Designing an antibody Fv against ribosomal protein uL23

The surface that the binder covers on large ribosomal subunit protein uL23 is made of helical segments, loops and a little strand, and it mixes nonpolar side chains with charged ones.

Target sequence: MSSDPRDVLLAPVISEKSYGLLDQNKYTFLVPPESNKTQIKIAVEKVFNVRVLDVNTINRQGKRKRTRRGWGQRKNTKRAIVTVAPGDRIDIFGPPVS

Starting design: VH: EVQLVESGGGLIQPGGSLRLSCAASGFEFIGFAMSWVRQAPGKGLEWVSVIYLIGSTKYADSVKGRFTISRDNSKNTLYLQMSSLRAEDTAVYYCARRMFSFLDYWGQGTMVTVSS VL: DIQMTQSPFTLSASVGDRVTITCRASQSERRYTNWYQQKPGKAPKLLIYADNLLDSGVPSRFSGSESGTDFTLTISSLQPEDFATYYCQQNNGNTWTFGQGTKVEIK

Here is the predicted structure of the unmutated complex.
Amino acid sequence: MSSDPRDVLLAPVISEKSYGLLDQNKYTFLVPPESNKTQIKIAVEKVFNVRVLDVNTINRQGKRKRTRRGWGQRKNTKRAIVTVAPGDRIDIFGPPVS
Amino acid sequence: EVQLVESGGGLIQPGGSLRLSCAASGFEFIGFAMSWVRQAPGKGLEWVSVIYLIGSTKYADSVKGRFTISRDNSKNTLYLQMSSLRAEDTAVYYCARRMFSFLDYWGQGTMVTVSS
Amino acid sequence: DIQMTQSPFTLSASVGDRVTITCRASQSERRYTNWYQQKPGKAPKLLIYADNLLDSGVPSRFSGSESGTDFTLTISSLQPEDFATYYCQQNNGNTWTFGQGTKVEIK
Repeated sequence: MSSDPRDVLLAPVISEKSYGLLDQNKYTFLVPPESNKTQIKIAVEKVFNVRVLDVNTINRQGKRKRTRRGWGQRKNTKRAIVTVAPGDRIDIFGPPVS
Repeated sequence: EVQLVESGGGLIQPGGSLRLSCAASGFEFIGFAMSWVRQAPGKGLEWVSVIYLIGSTKYADSVKGRFTISRDNSKNTLYLQMSSLRAEDTAVYYCARRMFSFLDYWGQGTMVTVSS
Repeated sequence: DIQMTQSPFTLSASVGDRVTITCRASQSERRYTNWYQQKPGKAPKLLIYADNLLDSGVPSRFSGSESGTDFTLTISSLQPEDFATYYCQQNNGNTWTFGQGTKVEIK
């Protein structure tokens, strides 16, 4: 796995669930399936200059689907929910809604 | 390939209104905060406004109450509605994509001239 | 808000020179510094982010460093394509602040 933060943090994840987590200073990112919590913590701290308290990962196996050639499988995905220390924040998601 | 294309600039009289558009392509627009940055002729860069992923907005003090940033995620388009324009608003206006805490892609800019 | 003061405003240099541009923050609470390059008639282009990480495709002659409230962009051996204006920028959570810019000119 590359140490470049851009290879670890692929995109922010926007959903009703991830939006609700912003009040808890928790931020959700799409990450490579092969990444681990330590790599994700280092990448977030490097890029955003914040202190990360915790990283939770969620693996999603790609669903099988019928194609013209038979069965195919969608790509596996991994999400990370990153908890940031009080006093620090990642502002690209915007301020929390009260 | 990420592309940002601004439009809507032009010559306008003081007190007038103008709406800038920025067409985005080559990336998942809804996943990024977007900013406007301006540059007066021969001068440096000045941040103008941001719209965050959840739709909240912030503005530089120099434009608060006069400018409104908005986005239409179904059209992959960022907007800047400018009103009560002043001579000091004369600038090239850049649309920029926010990646993390920096602006990784910029449009070519659109010129706004406020003059009698 | 943090003010960013760049020095020098204008720098004359020859191809092959080592060039140093300094950006000073008014307070030590900044998070990190980014650097942008702008050529005449063109949009700015990201060069360095998070103090010292090079954007994709940026040559290794560019480097960034930090010491206290001083942030430095260095070009180790200036090339003809490096004559441009350079801007530093910080994000302190609520606002975005650019330095005034440093124009690097051929001497």

The binder's chains are VH and VL, and numbering runs sequentially along each chain. All structures and binding changes here are computed, and none has been confirmed by measurement. Each mutant is built on the current lead and compared with it, beginning with the starting design.

1. Does a mutant with phenylalanine in place of VH Tyr52, glycine in place of VH Ser101, phenylalanine in place of VL Tyr32 and asparagine in place of VL Tyr49 bind more tightly or more loosely than the current lead? More loosely, by prediction. The edits remove hydroxyl groups or shrink side chains, but neither this mutant nor the starting design is placed reliably on the target, so contacts cannot explain the drop.

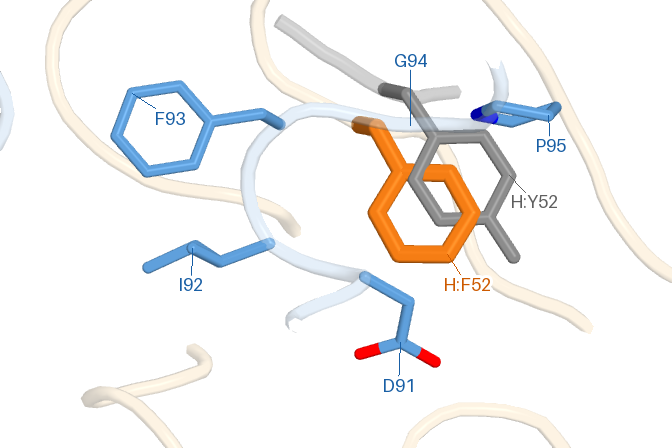
Phenylalanine in place of VH Tyr52 is shown with target Asp91 to Pro95, the old side chain gray, the new one orange and the target's residues blue. In every panel, a dashed line is a polar contact in that particular model; only those that persist from model to model count as bonds in the text.

2. Could threonine in place of VH Gly31, with aspartate in place of VL Tyr49, tyrosine in place of VL Leu53 and isoleucine in place of VL Leu54, boost affinity? No, it is predicted to reduce binding. These edits fall in CDR-H1 and in or beside CDR-L2. The binder's position remains uncertain, and no single edit can be blamed.

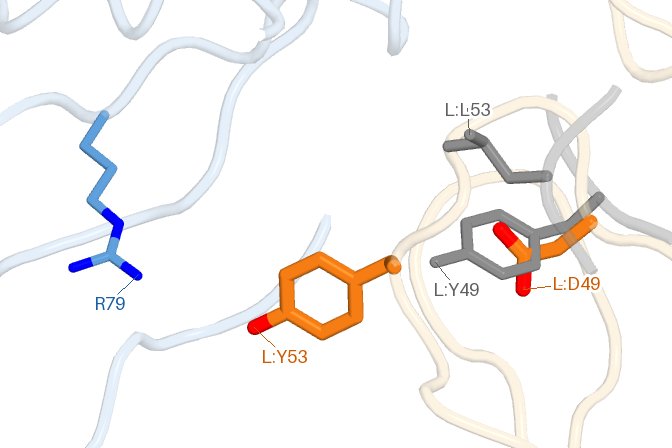
Tyrosine in place of VL Leu53 and aspartate in place of VL Tyr49 appear with target Arg79, the old binder laid onto the new pose.

3. With isoleucine in place of VH Ser56, leucine in place of VH Phe100, tyrosine in place of VL Ser56 and lysine in place of VL Asn91, does the binder become less sticky? Yes, it is computed to be less sticky. Four CDRs change at once, and again there is no dependable pose from which to read a cause. The starting design remains the current lead.

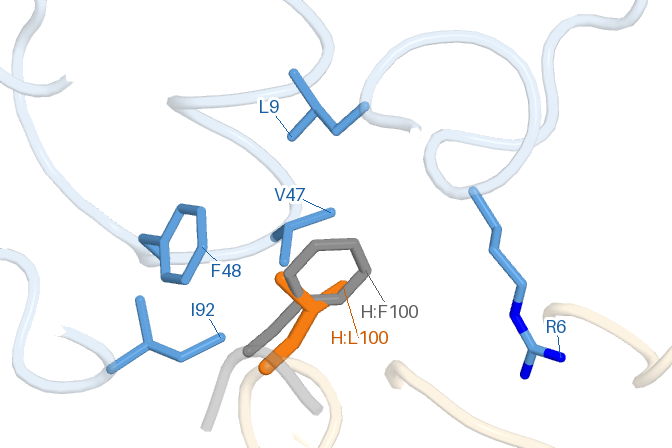
Leucine in place of VH Phe100 is shown with target Arg6, Leu9, Val47, Phe48 and Ile92.

4. Is it true that phenylalanine in place of VH Ile54 would leave binding unaffected? No, predicted binding rises sharply. The binder now takes up a defined position, with this CDR-H2 ring resting against target Ile14, Tyr19, Leu22 and Phe93. A broad, flat aromatic side chain probably fills that hydrophobic patch better than branched isoleucine does, anchoring the rest of the interface. This mutant becomes the current lead.

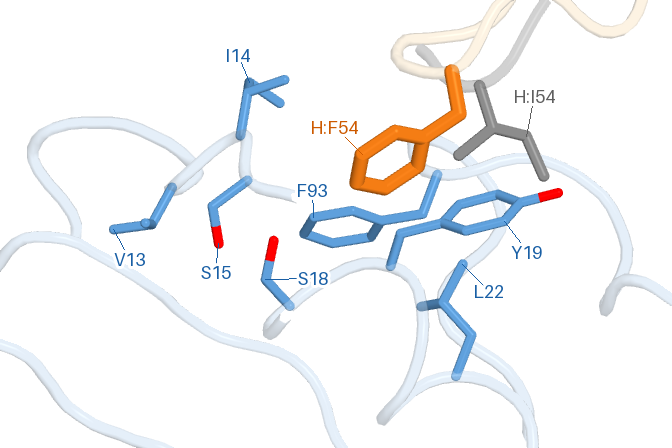
Phenylalanine in place of VH Ile54 is shown with target Ile14, Tyr19, Leu22, Phe93 and their neighbors.

5. What is the verdict on arginine in place of VL Tyr32? Indifferent, with no real change in predicted binding. The CDR-L1 tyrosine hydrogen-bonds to the backbone of target Val47 and lies against Val47, Phe48 and Asn49. Arginine bonds instead to the backbone of target Glu45 and Lys46 and leans on Lys46 and Asn49, while the VL Ala50 backbone gains a hydrogen bond to Lys46. The trade appears even, and the edit is not kept.

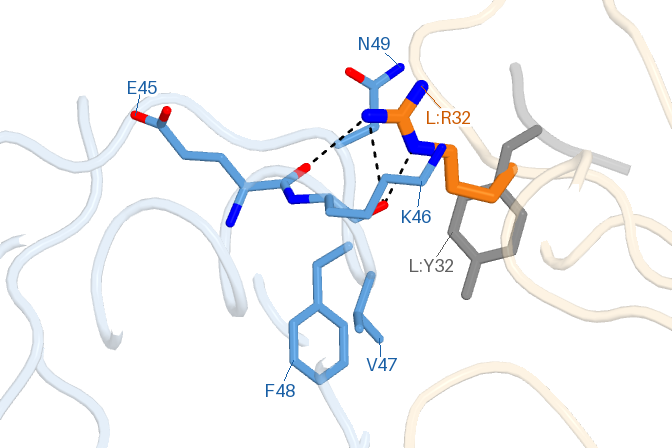
Arginine in place of VL Tyr32 is shown with target Glu45 to Asn49.

6. Suppose tryptophan goes in place of VH Phe102: is that an upgrade? No, it is a predicted downgrade. The CDR-H3 phenylalanine only grazes target Arg6, whereas tryptophan presses against Arg6 and Val47. However, VH Phe100 loses its own contact with Arg6, so the larger ring may be displacing a useful neighbor.

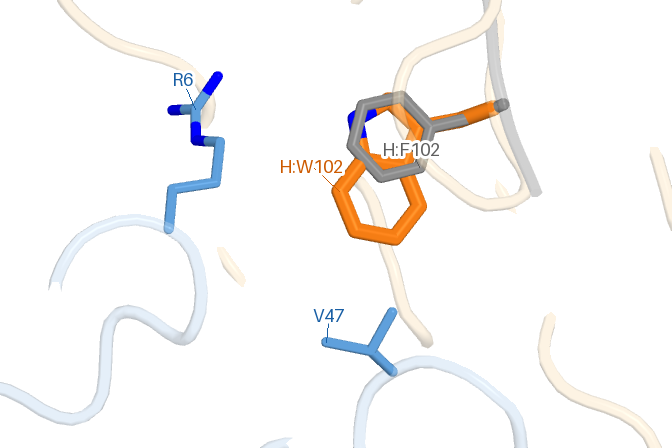
Tryptophan in place of VH Phe102 is shown with target Arg6 and Val47.

7. Does tryptophan in place of VH Arg98 make binding tighter or looser? Neither, as the mutant is predicted to bind about as well. The CDR-H3 arginine forms a salt bridge with target Asp91 and rests on Ile92. Tryptophan gives up the bridge and merely brushes Ile92, while VH Phe54 picks up target Ser18. Either the bridge contributes little or the new contact offsets its loss. Arg98 stays.

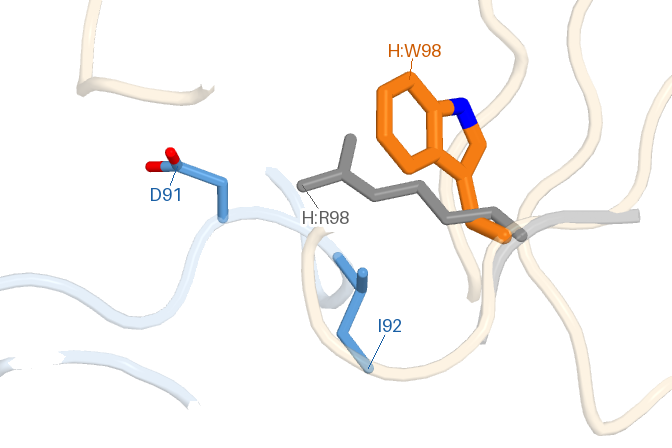
Tryptophan in place of VH Arg98 is shown with target Asp91 and Ile92.

8. Could aspartate in place of VL Asn52 boost affinity? No, predicted binding stays level. In CDR-L2, a hydrogen bond to target Lys46 becomes a salt bridge, and VL Ala50 gains a backbone hydrogen bond and closer contact with that lysine. The charges match, but the cost of stripping water from them may cancel the benefit. The current lead is unchanged.

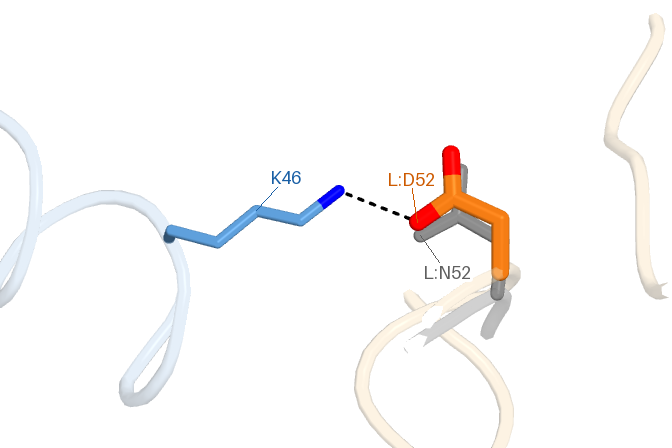
Aspartate in place of VL Asn52 is shown with target Lys46.

9. With lysine in place of VH Tyr52, isoleucine in place of VH Phe54, phenylalanine in place of VH Ser56 and tryptophan in place of VL Asn52, does the binder become less sticky? Yes, far less sticky in the prediction, and its pose becomes uncertain. In the current lead, VH Tyr52 lies against target Asp91, Ile92 and Gly94, VH Ser56 meets Pro95, and VL Asn52 bonds to Lys46. Removing the Phe54 ring from its hydrophobic patch is a likely cause, given mutant 4, but the other edits may contribute.

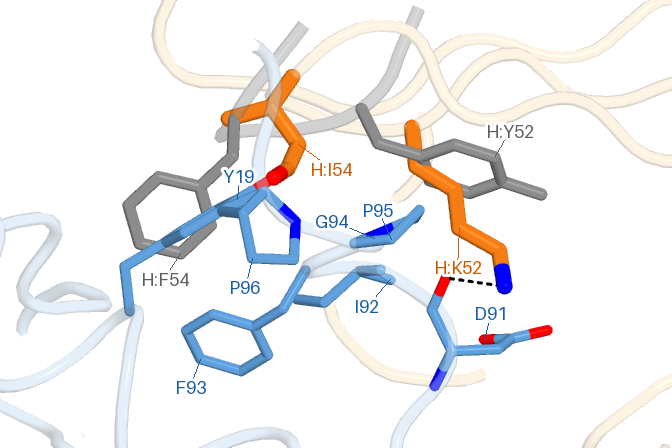
Isoleucine in place of VH Phe54 and lysine in place of VH Tyr52 are shown with target Tyr19 and Asp91 to Pro96.

10. Would valine in place of VH Tyr52, leucine in place of VH Phe102, isoleucine in place of VL Tyr32 and glutamine in place of VL Ala50 leave binding unaffected? No, computed binding drops steeply. The binder loses its defined position even with VH Phe54 present, so that ring is apparently not enough alone. Smaller aliphatic side chains replace the tyrosines that meet target Ile92 and Val47, and glutamine adds bulk beside target Lys46, but their effects cannot be separated.

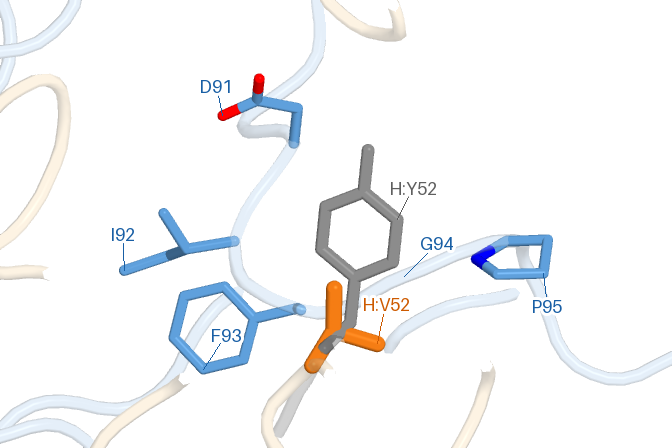
Valine in place of VH Tyr52 is shown with target Asp91 to Pro95.

11. What is the verdict on tryptophan in place of VH Leu53, isoleucine in place of VH Phe54, histidine in place of VL Arg30 and asparagine in place of VL Ala50? Strongly unfavorable, with much weaker predicted binding and no reliable pose. In the current lead, VH Leu53 nestles among target Pro12, Ile14, Ile92 and Phe93, its backbone hydrogen-bonded to that of Ile92, and VL Arg30 bonds to target Asn49. Crowding at VH position 53 and losing the ring next door are plausible causes, though neither is isolated here.

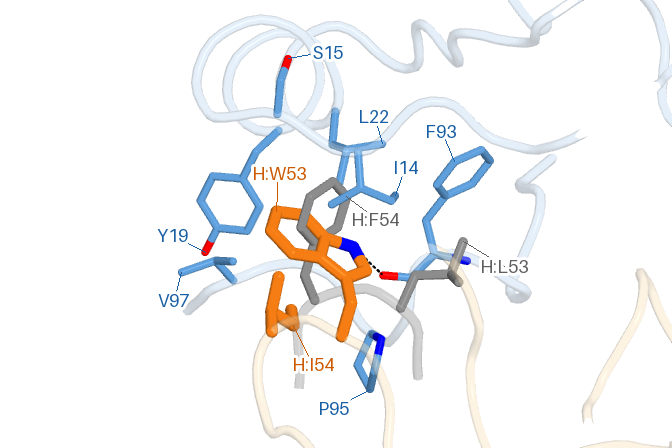
Tryptophan in place of VH Leu53 and isoleucine in place of VH Phe54 are shown with target residues including Ile14, Tyr19, Leu22 and Phe93.

12. Suppose histidine goes in place of VL Tyr32: is that an upgrade? No, the prediction is more of a wash. The hydrogen bond moves from the backbone of target Val47 to that of Lys46, and the smaller ring stays against Asn49 while leaving Val47 and Phe48. Tyrosine's extra coverage seems to matter little, and the edit is not kept.

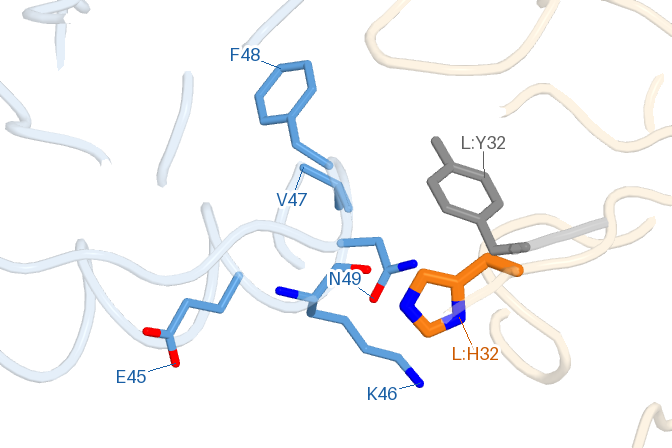
Histidine in place of VL Tyr32 is shown with target Glu45 to Asn49.

13. Does a mutant with leucine in place of VL Arg31, arginine in place of VL Tyr32, aspartate in place of VL Asn52 and histidine in place of VL Asn91 bind more tightly or more loosely? More tightly, by prediction. Arg32 bonds to the backbone of target Glu45 and Lys46, Asp52 forms a salt bridge with Lys46, and VL Ala50 gains a backbone hydrogen bond and closer contact there. Leu31 grazes target Asn49, as the arginine before it does, and His91 in CDR-L3 adds light contact with Val47 and Asn49. Arg32 and Asp52 are each neutral alone, so the gain may come from the other two edits or from the combination. All four carry forward in the new current lead.

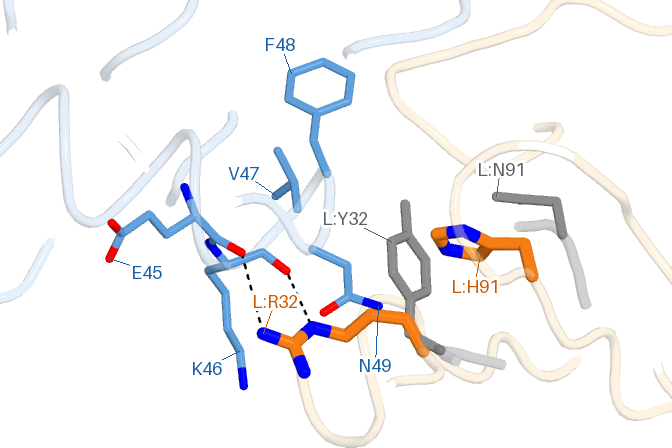
Arginine in place of VL Tyr32 and histidine in place of VL Asn91 are shown with target Glu45 to Asn49.

14. Could tryptophan in place of VH Tyr52 boost affinity? No, it is expected to reduce binding. The tyrosine lies against target Asp91, Ile92 and Gly94, while tryptophan bonds to the Asp91 backbone and spreads from Ile92 to Pro95. Yet VH Leu53 loses its backbone hydrogen bond and nonpolar contact with target Ile92, and VH Phe54 leaves Leu22. Target Arg6 gains a salt bridge with VH Asp104 but also sits near the like charge of VH Arg97. The larger ring probably shifts CDR-H2 out of its fit.

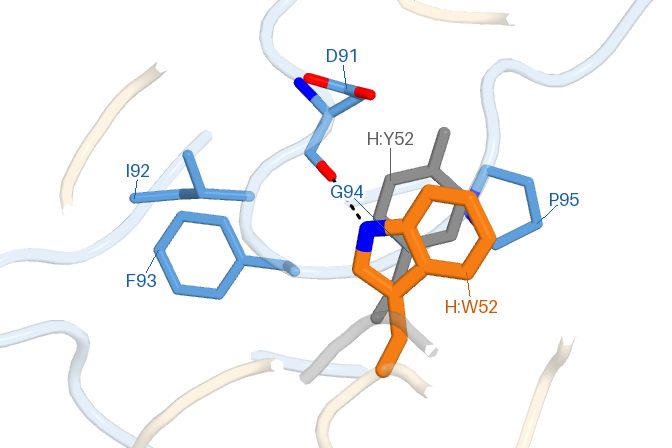
Tryptophan in place of VH Tyr52 is shown with target Asp91 to Pro95.

15. With serine in place of VL Arg32, does the binder become less sticky? No, it is modelled as about equally sticky. Serine keeps contact with target Asn49 but gives up the hydrogen bonds to the Glu45 and Lys46 backbone. Those bonds therefore seem dispensable, and arginine is unlikely to explain the gain in mutant 13 by itself. The current lead retains Arg32.

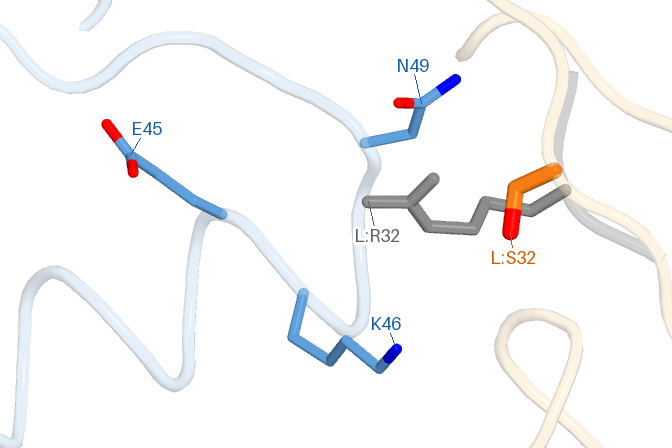
Serine in place of VL Arg32 is shown with target Glu45, Lys46 and Asn49.

16. Would threonine in place of VH Ser101 leave binding unaffected? Yes, predicted binding is essentially unaffected. Both side chains carry a hydroxyl, and both residues hydrogen-bond from CDR-H3 to the backbone of target Val47. Threonine, larger by a methyl group, also meets target Phe48, apparently too small an addition to matter. Ser101 stays.

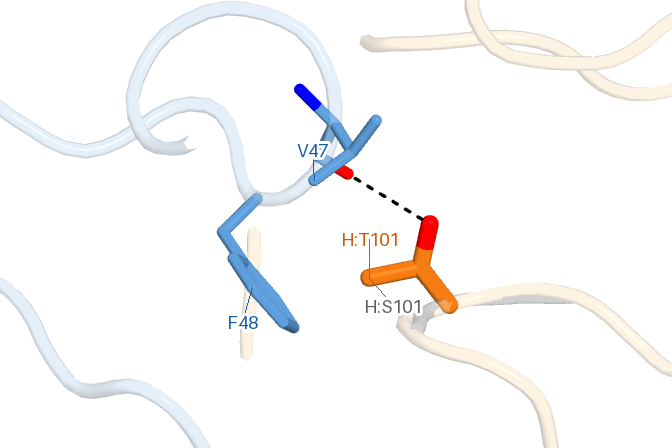
Threonine in place of VH Ser101 is shown with target Val47 and Phe48.

17. What is the verdict on histidine in place of VH Leu53, aspartate in place of VH Ser56, isoleucine in place of VH Arg98 and glutamate in place of VH Asp104? Strongly unfavorable, with much weaker computed binding. His53 keeps only target Ile14 from leucine's pocket and loses the backbone bond to Ile92. Asp56 still meets target Pro95, but Ile98 reaches neither Asp91 nor Ile92. Glu104 gains a salt bridge with target Arg6, while VH Tyr52, Phe54 and Phe100 lose Ile92, Leu22 and Arg6 respectively. A polar ring in a nonpolar pocket is a reasonable suspect, though no mutant tests it alone.

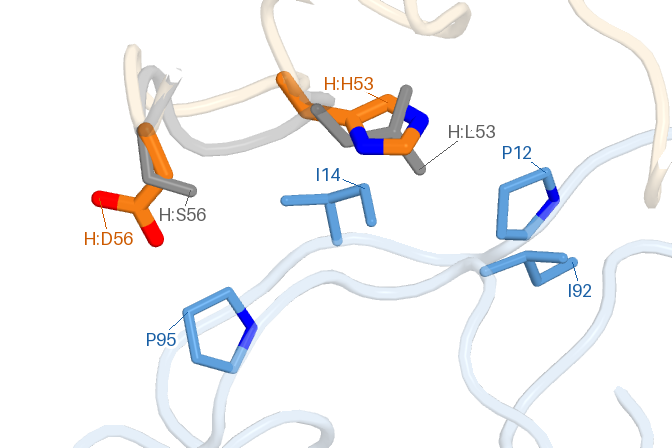
Histidine in place of VH Leu53 and aspartate in place of VH Ser56 appear with target Pro12, Ile14, Ile92 and Pro95, the old binder laid onto the new pose.

The best design overall is mutant 13, which carries VH Phe54 together with VL Leu31, Arg32, Asp52 and His91. It is predicted to bind far better than the starting design, and its interface is modelled with moderate confidence.

Final design: VH: EVQLVESGGGLIQPGGSLRLSCAASGFEFIGFAMSWVRQAPGKGLEWVSVIYLFGSTKYADSVKGRFTISRDNSKNTLYLQMSSLRAEDTAVYYCARRMFSFLDYWGQGTMVTVSS VL: DIQMTQSPFTLSASVGDRVTITCRASQSERLRTNWYQQKPGKAPKLLIYADDLLDSGVPSRFSGSESGTDFTLTISSLQPEDFATYYCQQHNGNTWTFGQGTKVEIK

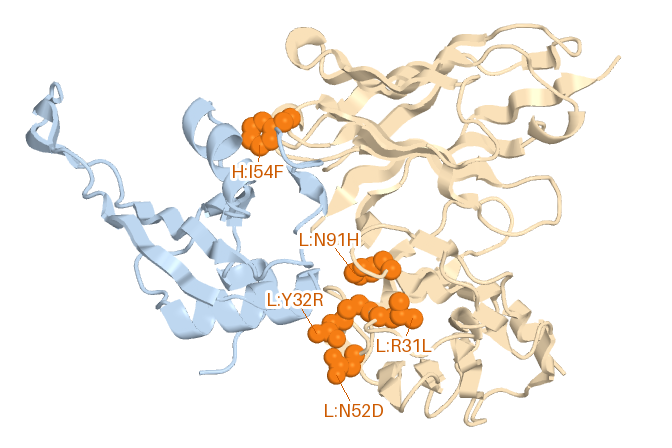
The whole final complex is shown with the target pale blue, the binder pale orange and the side chains that differ from the start as orange spheres.

Above all, the predictions favor phenylalanine at VH position 54, against target Ile14, Tyr19, Leu22 and Phe93. Beside it, they favor keeping nonpolar VH Leu53, with its backbone bond to target Ile92, and tyrosine over tryptophan at VH position 52. In CDR-H3, aromatic Phe100 covers target Pro5, Arg6, Leu9, Val47 and Phe48, and either serine or threonine at position 101 bonds to the Val47 backbone.

VL supplies a mostly polar rim. Its Asp52 pairs with target Lys46, Asp55 with Arg6 and Arg30 with Asp88, while Tyr49 and Asn94 hydrogen-bond to target Asp4 and Arg89. The modelled gain here comes from edits made together, and VL position 32 tolerates varied side chains.

The predictions disfavor returning to isoleucine at VH position 54, enlarging VH position 52 or 102 to tryptophan, and rewriting several CDR-H2 residues at once. They give little reward for an added salt bridge alone, and favor preserving the fit of the hydrophobic contacts over adding new ones at a neighbor's expense.